# A nanobody against gamma-glutamylcyclotransferase

Our starting design is a 123-residue nanobody, modelled against a gamma-glutamylcyclotransferase from Methylococcaceae. The target sequence may be one domain of that enzyme.

Target: MPLNLNRLFVYGSLKRGTDHPMHKRMLRFCSFLEPARMQGYLYQLEGYPGAVQTGDDQWIQGELYRIEQAVGLFDLLDGYEECSKAFKPPHEYTREAIEVITESGQQLRAWVYLYNFSITGRQRIASGCY

Starting nanobody: QVQLQESGGGLVQPGGSLRLSCAASGDIFFINAVGWYRQAPGHQRELVAVKGVKGKPRYTESVKGRFTISRDNARKMVYLQMNSLKPEDTAVYYCNARLLVEVGGRIIKGDYWGQGTQVTVSS

Predicted starting complex, target first:
């Protein structure tokens, strides 16, 4: 169980260079570190992506952030992803600690929001880049 | 200071429609979830509708298909469109919001309620 995990991996609308307002909001609580990648398949959903973790040689390209204020960050993001205690299960996304590989080559653990529903009929984003 | 103010209640005939509005004001950083609750005399306050940011609205069974919750984040407004009203819908309706608010340079989580608006459906 990760007791002092202070990294966040994002792969979709929360990345730099999007027009998504949540990117600016999350920066109140965290700061950009570097690009990173995780093993997984990326799927196109209704206007946003979902990541499913795998051990296959398939990669999702994303960004790693240092968490500066964990309580505020998770109050924001668990609410946004509708997986806080205020939302009745089942949740479309769950927050999990997983391994990522940074652009600089480090292997470390980060929090990530993984898609938790069926991917049947969903279009895969083969590039792994949203 | 965060405040929620409901409006749009009133007297309506069975089968009629009303649109409730809720205006949120104050130093709001983010609106996580909005909802409408109601309370009839002698009853506990019950959930009517709730809407997060991304997911579909959720409704109590007795109002499904008749009521629609919506939110306008730019105007900080929450709405409840109530169609096909029945006498059992008579109640005080309360706006609820789960917010992140800025207090003294800090962001904190809060759960806020309006003062209520009366809806009366007379047969």
């Amino acid at each position: 169980m990760p007791l002092n995990l202070n990294r966040l991996f994002v792969y979709g609308s929360l990345k730099r260079g999007t027009d998504h307002p949540m990117h600016k909001r999350m920066l109140r609580f965290c700061s950009f570190l570097e690009p990173a990648r995780m093993q997984g398949y990326l799927y196109q959903l209704e206007g946003y992506p979902g990541a499913v973790q795998t051990g296959d040689d398939q990669w999702i390209q994303g960004e790693l952030y240092r968490i500066e204020q964990a309580v505020g960050l998770f109050d924001l993001l668990d609410g946004y992803e509708e997986c806080s205690k205020a939302f009745k299960p089942p949740h479309e996304y769950t927050r999990e600690a997983i391994e990522v590989i940074t652009e600089s080559g480090q292997q470390l653990r980060a929090w990530v929001y993984l898609y938790n529903f069926s991917i049947t009929g969903r279009q895969r984003i083969a590039s792994g880049c949203y | 200071q965060v405040q929620l103010q409901e409006s749009g209640g009133g007297l309506v005939q069975p089968g009629g429609s009303l649109r409730l509005s809720c205006a949120a004001s104050g130093d709001i950083f983010f609106i996580n979830a909005v909802g409408w609750y109601r309370q009839a005399p002698g009853h506990q306050r019950e959930l009517v509708a709730v809407k997060g940011v991304k997911g579909k609205p959720r409704y109590t069974e007795s109002v499904k298909g008749r009521f629609t919750i919506s939110r306008d984040n730019a105007r900080k407004m929450v709405y409840l469109q109530m169609n096909s009203l029945k006498p059992e819908d008579t109640a005080v309706y309360y706006c609820n919001a789960r917010l992140l608010v800025e207090v003294g340079g800090r962001i904190i989580k809060g759960d806020y309620w309006g003062q209520g608006t009366q809806v009366t459906v007379s047969s």

Residues are numbered sequentially along each chain, without an antibody numbering scheme. Every structure and binding effect you will meet here is predicted by computer, and none has been measured in the lab.

The nanobody uses all three binding loops. In CDR1, F29 and F30 lie against the target's helices, F30 reaching target M22, R25, L76 and Y80. CDR2 hydrogen-bonds through its backbone to target E82, while its K54 forms a salt bridge with target E81. CDR3 stretches from target A86 across D75 and L76 to R28. Both chains have an F29, and the two touch.

Each round mutates the nanobody and compares the result with the working design, the best one so far.

## CDR2, CDR3 and the target's charged residues

Round 1 is G52→N + R98→L + I107→N. In CDR2, G52 grazes target E82 and F87. In CDR3, R98 rests on target A86, and I107 on target R28 and F29. The combination is predicted to destabilize the complex severely, leaving no reliable pose. A polar asparagine may be a poor substitute at the hydrophobic contact of position 107, but any of the three could be responsible.

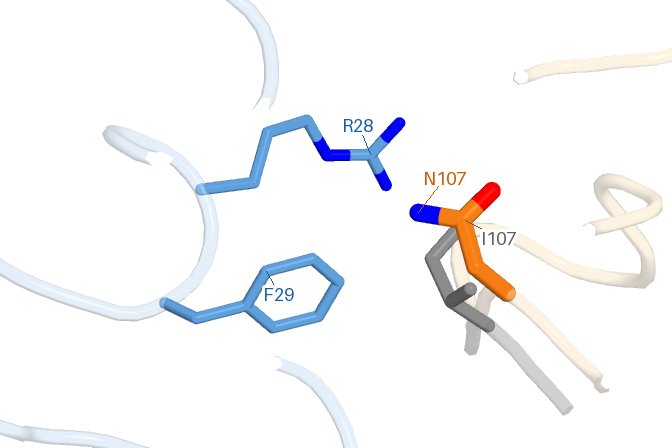
I107→N beside target R28 and F29, with the old side chain gray, the new one orange and target residues blue. Each close-up shows one of several predicted models, with close polar atoms joined by dashes; the text counts only contacts that most of the models share.

Round 2 tries I107→L + K109→W in CDR3. I107 lies on target R28 and F29, and K109 forms a salt bridge with target D75. Again the prediction is a far less stable complex, with no trustworthy placement. Leucine branches differently from isoleucine, and tryptophan is much bulkier than lysine, so either may fit badly.

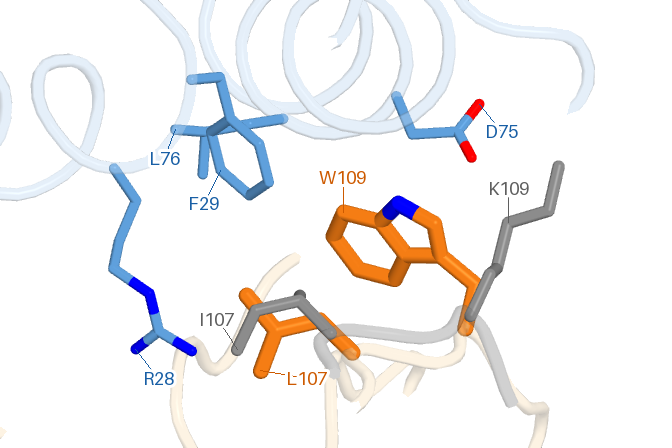
K109→W + I107→L with target R28, F29, D75 and L76.

Round 3 brings G55→H + G105→T + K109→L. The backbones of G55 in CDR2 and G105 in CDR3 hydrogen-bond to target E82 and R28 respectively, and K109 pairs with target D75. These mutations are predicted to stabilize the complex, and this becomes the working design.

H55 keeps the backbone bond, adds hydrogen bonds to target E82 and E92, and packs against both and Y48. T105 keeps its bond, and L109 still touches D75. The salt bridge at 109 is gone, as is one between binder E102 and target R28. Histidine's new contacts may outweigh those losses, though this round cannot separate the mutations.

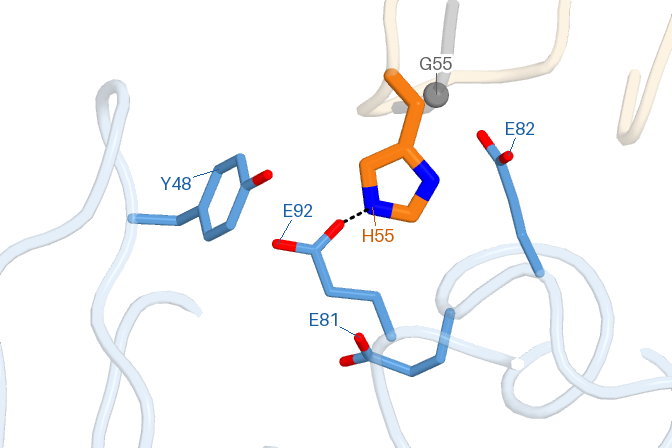
G55→H among target Y48, E81, E82 and E92.

In round 4 we have G52→F + R58→L, both in CDR2. G52 brushes target E82, and R58 brushes target F87 and K88. Strong destabilization is predicted, and the nanobody cannot be placed with confidence. Such light contacts explain little, though a phenyl ring may need more room than the glycine leaves.

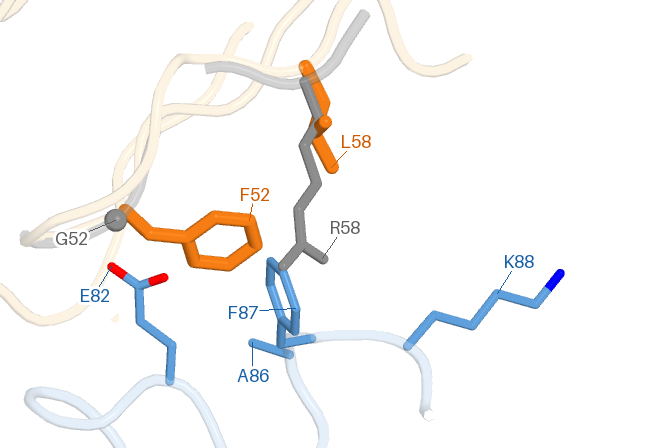
G52→F + R58→L near target E82, A86, F87 and K88.

## CDR1 against the helices

Round 5 combines F30→H + N32→H + L109→S. F30 sits against target M22, R25 and L76. N32 touches target G79 and hydrogen-bonds to the backbone of D75, the residue that L109 leans on. The complex is predicted to lose much of its stability, and its pose is uncertain. Making both 30 and 109 more polar plausibly weakens hydrophobic packing.

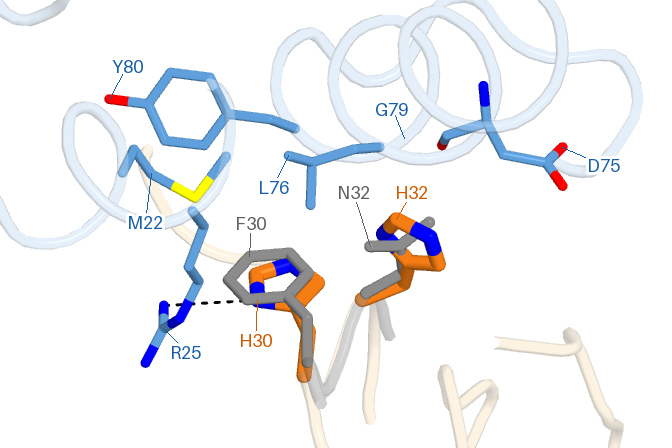
F30→H + N32→H with target M22, R25, D75, L76, G79 and Y80.

Round 6 pairs F30→Q + L100→F. F30 covers target M22, R25 and L76, while L100 in CDR3 covers D75 and L76. This is predicted to be heavily destabilizing, with no dependable pose. Both positions meet target L76, so removing a ring from one and adding a ring to the other may spoil a shared fit.

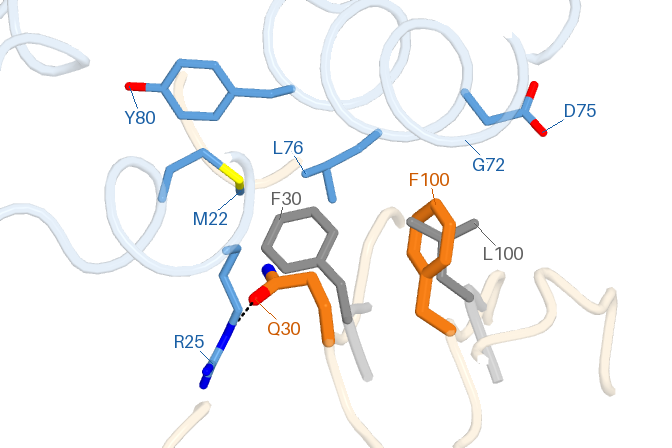
F30→Q + L100→F around target M22, R25, D75, L76 and Y80.

Round 7 makes a single mutation, N32→Y, at the asparagine that touches target G79 and bonds to the backbone of D75. It is predicted to destabilize the complex. The tyrosine packs against target G79 and F87 but lacks the hydrogen bond. That loss may matter, or the ring may be too large so close to the helix.

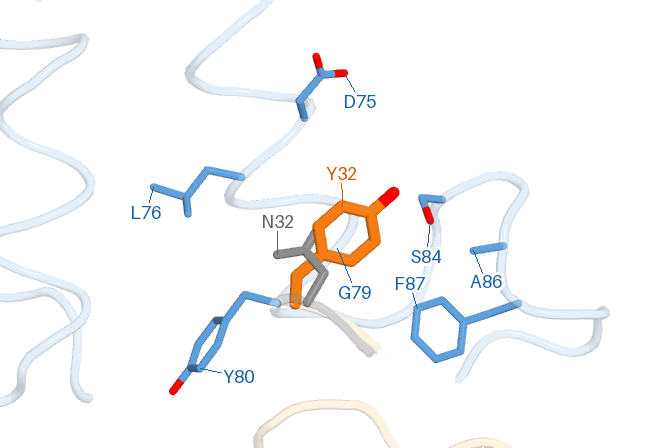
N32→Y near target D75, G79, Y80 and F87.

Round 8 changes the same asparagine in N32→S + T105→A, where T105 has a backbone bond to target R28. This time the prediction is a more stable complex, and we carry both mutations forward. A105 keeps the backbone bond, and S32 only skims target G79 and F87. The bond to D75 is evidently dispensable here, which suggests that bulk was the tyrosine's problem. Still, serine and alanine share the credit.

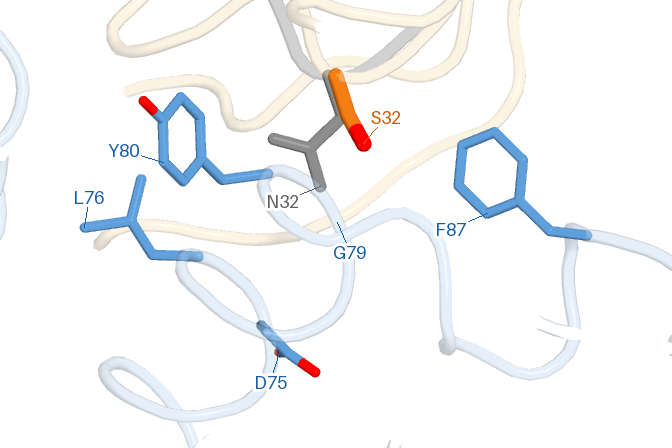
N32→S near target D75, G79 and F87.

## The target's A86 loop and helical face

Round 9 is R98→K, at the CDR3 residue resting on target A86. Lysine is predicted to stabilize the complex and joins the working design. It touches the same alanine, so the contacts do not explain the gain. Perhaps its slimmer tip fits more easily while keeping the positive charge.

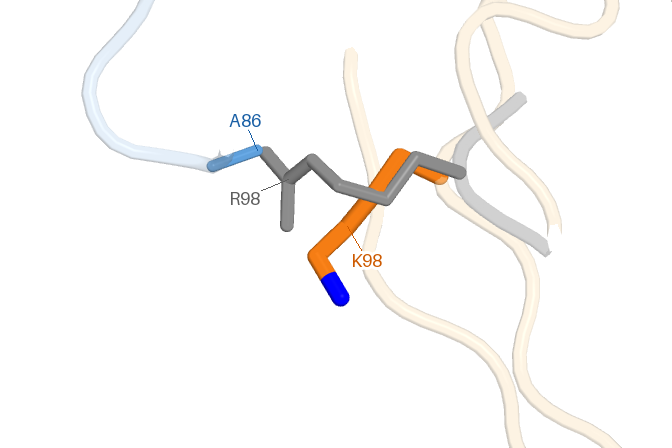
R98→K beside target A86.

Round 10 tests F29→L + L100→F. Binder F29 packs against target R25 and F29, with a backbone bond to R25, and L100 lies on target D75 and L76. The pair is predicted to destabilize the complex substantially.

L29 keeps only the backbone bond, while F100 touches the same residues as before. Elsewhere, binder F30 leaves target L76 and Y80, and K54 loses its backbone bond to target E82. New contacts from binder S32, K56 and E102 apparently cannot compensate for the disturbed packing.

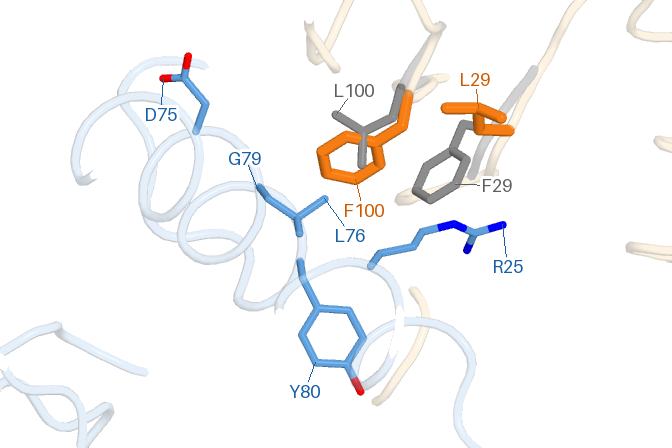
F29→L + L100→F with target R25, D75, L76 and Y80, the old binder laid onto the new pose.

Round 11 introduces V53→N + E102→R + A105→T. V53 in CDR2 lies on target Y80 and bonds through its backbone to E82. In CDR3, E102 grazes target R28, to which A105 has a backbone bond. Together they are predicted to make the complex more stable, giving us a new working design.

N53 keeps valine's contacts, R102 has no steady partner, and T105 merely brushes R28. Binder F29 also loses its backbone bond to target R25, and H55 its contact with target Y93. Nothing in these contacts accounts for the improvement.

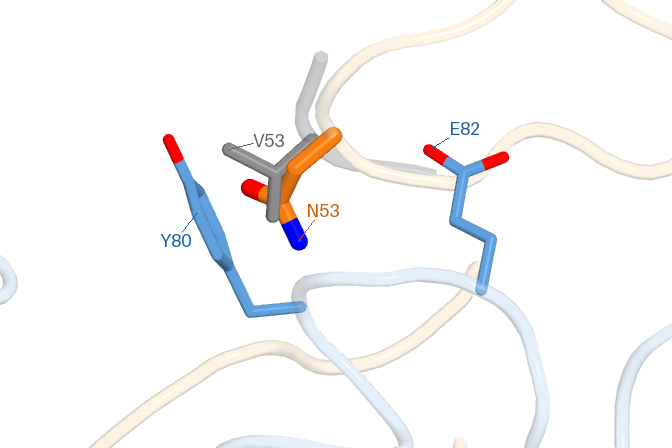
V53→N beside target Y80 and E82.

## Around target D75, G79 and E82

Round 12 is S32→D + G52→D + L100→E. S32 lightly touches target G79 and F87, G52 lightly touches E82 and F87, and L100 packs on D75 and L76. A large loss of stability is predicted, and no convincing pose emerges. We have added three negative charges near a surface carrying D75, E81 and E82, so repulsion is a reasonable guess.

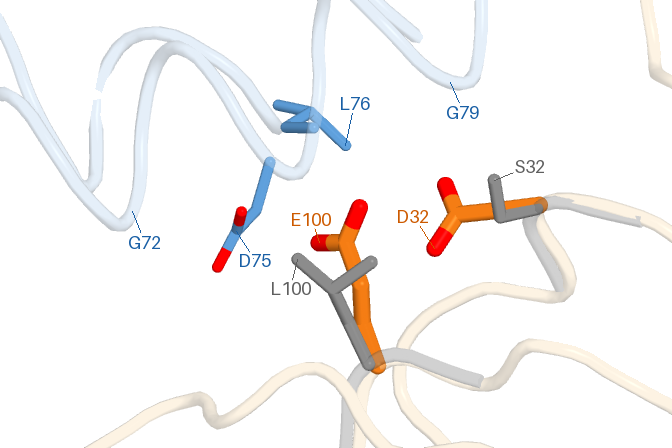
L100→E + S32→D with target G72, D75, L76 and G79, the variant laid onto the earlier design's pose.

Round 13 makes F30→W + G52→S + R58→K. F30 contacts target M22, R25, L76 and Y80, G52 grazes E82 and F87, and R58 hydrogen-bonds to the backbone of target K88. The set is predicted to destabilize the complex sharply.

Some new contacts look attractive: S52 hydrogen-bonds to target E82, and K58 forms a salt bridge with it. But the K88 bond goes, W30 misses Y80, binder A33 leaves F87, L100 leaves D75, and N53 loses its backbone bond to E82. The new interactions seem to come at the expense of the wider fit.

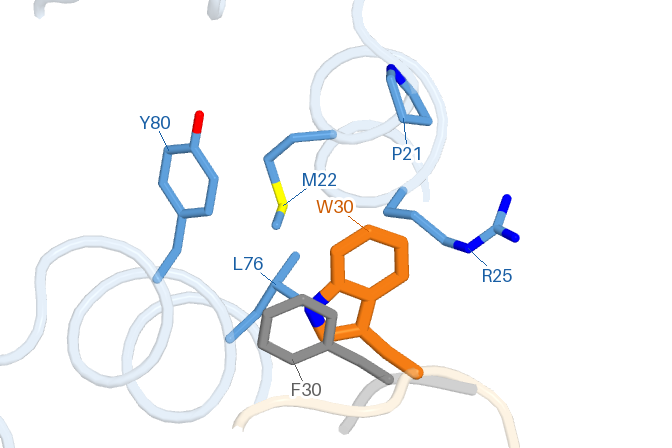
F30→W among target P21, M22, R25, L76 and Y80.

## The R28 patch and the E92 loop

Round 14 takes F29→L alone. The binder's ring currently lies against target R25, R28 and F29. The mutation is predicted to be strongly destabilizing, and the pose becomes unreliable. Leucine is hydrophobic too, so the likely requirement is a broad, flat ring that can lie along arginine side chains and meet another aromatic. This mutation could also explain much of round 10.

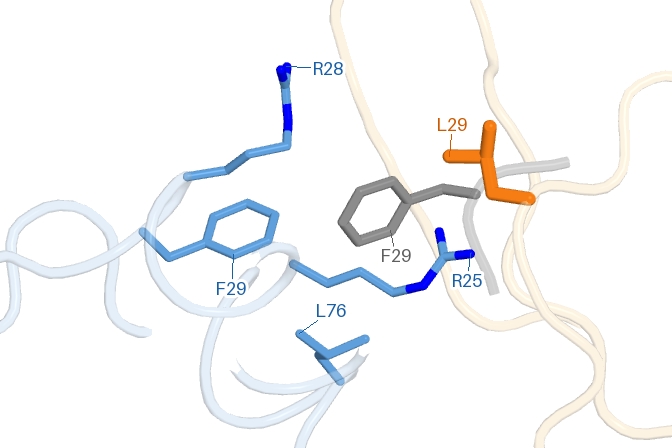
F29→L with target R25, R28, F29 and L76.

Round 15 joins S32→D + I107→S. S32 skims target G79 and F87, and I107 packs on target R28 and F29. The predicted complex is much less stable. D32 hydrogen-bonds to target S84 and touches A86 and F87, but S107 only brushes D75. Despite a few gains elsewhere, binder F29 stops packing on R25 and R28, and F30 leaves R25. The isoleucine may help seat this whole patch, although the aspartate could also be shifting it.

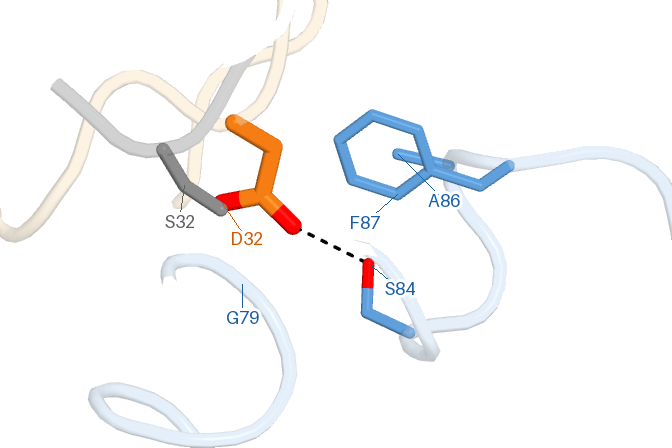
S32→D near target G79, S84, A86 and F87.

Round 16 is the reversion H55→G. The histidine packs against and hydrogen-bonds to target E82 and E92. Removing it is predicted to destabilize the complex greatly. Glycine retains only the backbone bond to E82, and binder K54 picks up target Y93. This isolates the histidine's contribution, which probably comes from a polar ring engaging both glutamates.

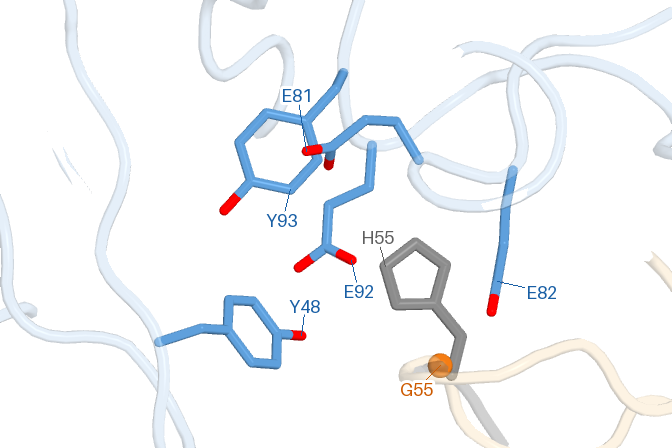
H55→G with target Y48, E81, E82, E92 and Y93.

Round 17 tries R102→W + I107→Q. R102 has no lasting target contact, while I107 rests on target R28 and F29. The prediction is a major drop in stability. W102 now packs on R28, Q107 keeps only target F29, and binder H55 regains target Y93. Tryptophan may be a poor replacement for the isoleucine's hold on R28, but the two effects are not separated.

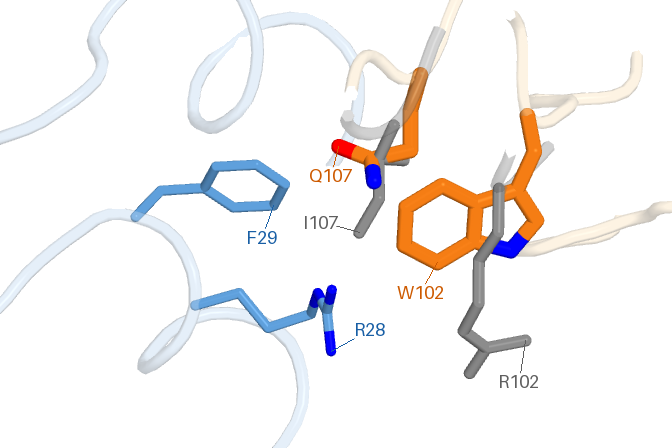
I107→Q + R102→W beside target R28 and F29.

## What this target wants

The best design is the one from round 11. Relative to the start, it carries N32→S + V53→N + G55→H + R98→K + E102→R + G105→T + K109→L. It is predicted to form a far more stable complex, with a confidently modelled interface.

Final nanobody: QVQLQESGGGLVQPGGSLRLSCAASGDIFFISAVGWYRQAPGHQRELVAVKGNKHKPRYTESVKGRFTISRDNARKMVYLQMNSLKPEDTAVYYCNAKLLVRVGTRIILGDYWGQGTQVTVSS

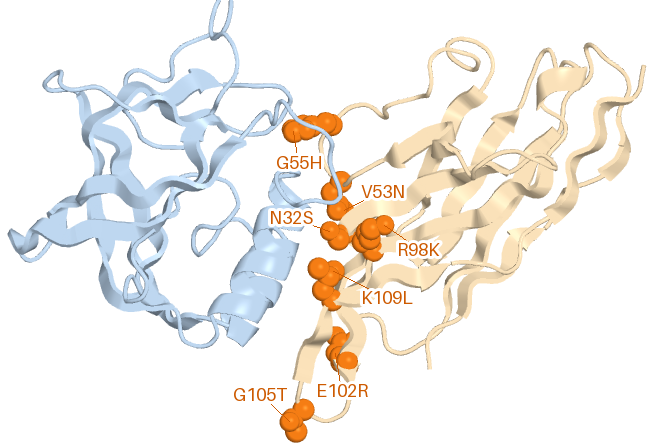
The whole final complex, with the target pale blue, the binder pale orange and side chains that differ from the start as orange spheres.

On the target's helices, the predictions favor closely fitted hydrophobic side chains: binder F29 against target R25, R28 and F29, F30 against M22, L76 and Y80, L100 on D75 and L76, and I107 on R28 and F29. Only F29 was tested alone, but every variant that altered one of these fared much worse.

At the acidic patch, they favor histidine at 55 for target E82 and E92, alongside the CDR2 backbone bonds to E82 and the untested salt bridge from binder K54 to E81. They prefer lysine to arginine at 98. With less certainty, they favor a small serine at 32, glycine at 52 and arginine at 58, and they accept leucine at 109.

The things to avoid, by these predictions, are bulk at 32 and 52, added negative charge near the target's acidic residues, polar replacements in the hydrophobic patch, and new contacts that unseat existing packing.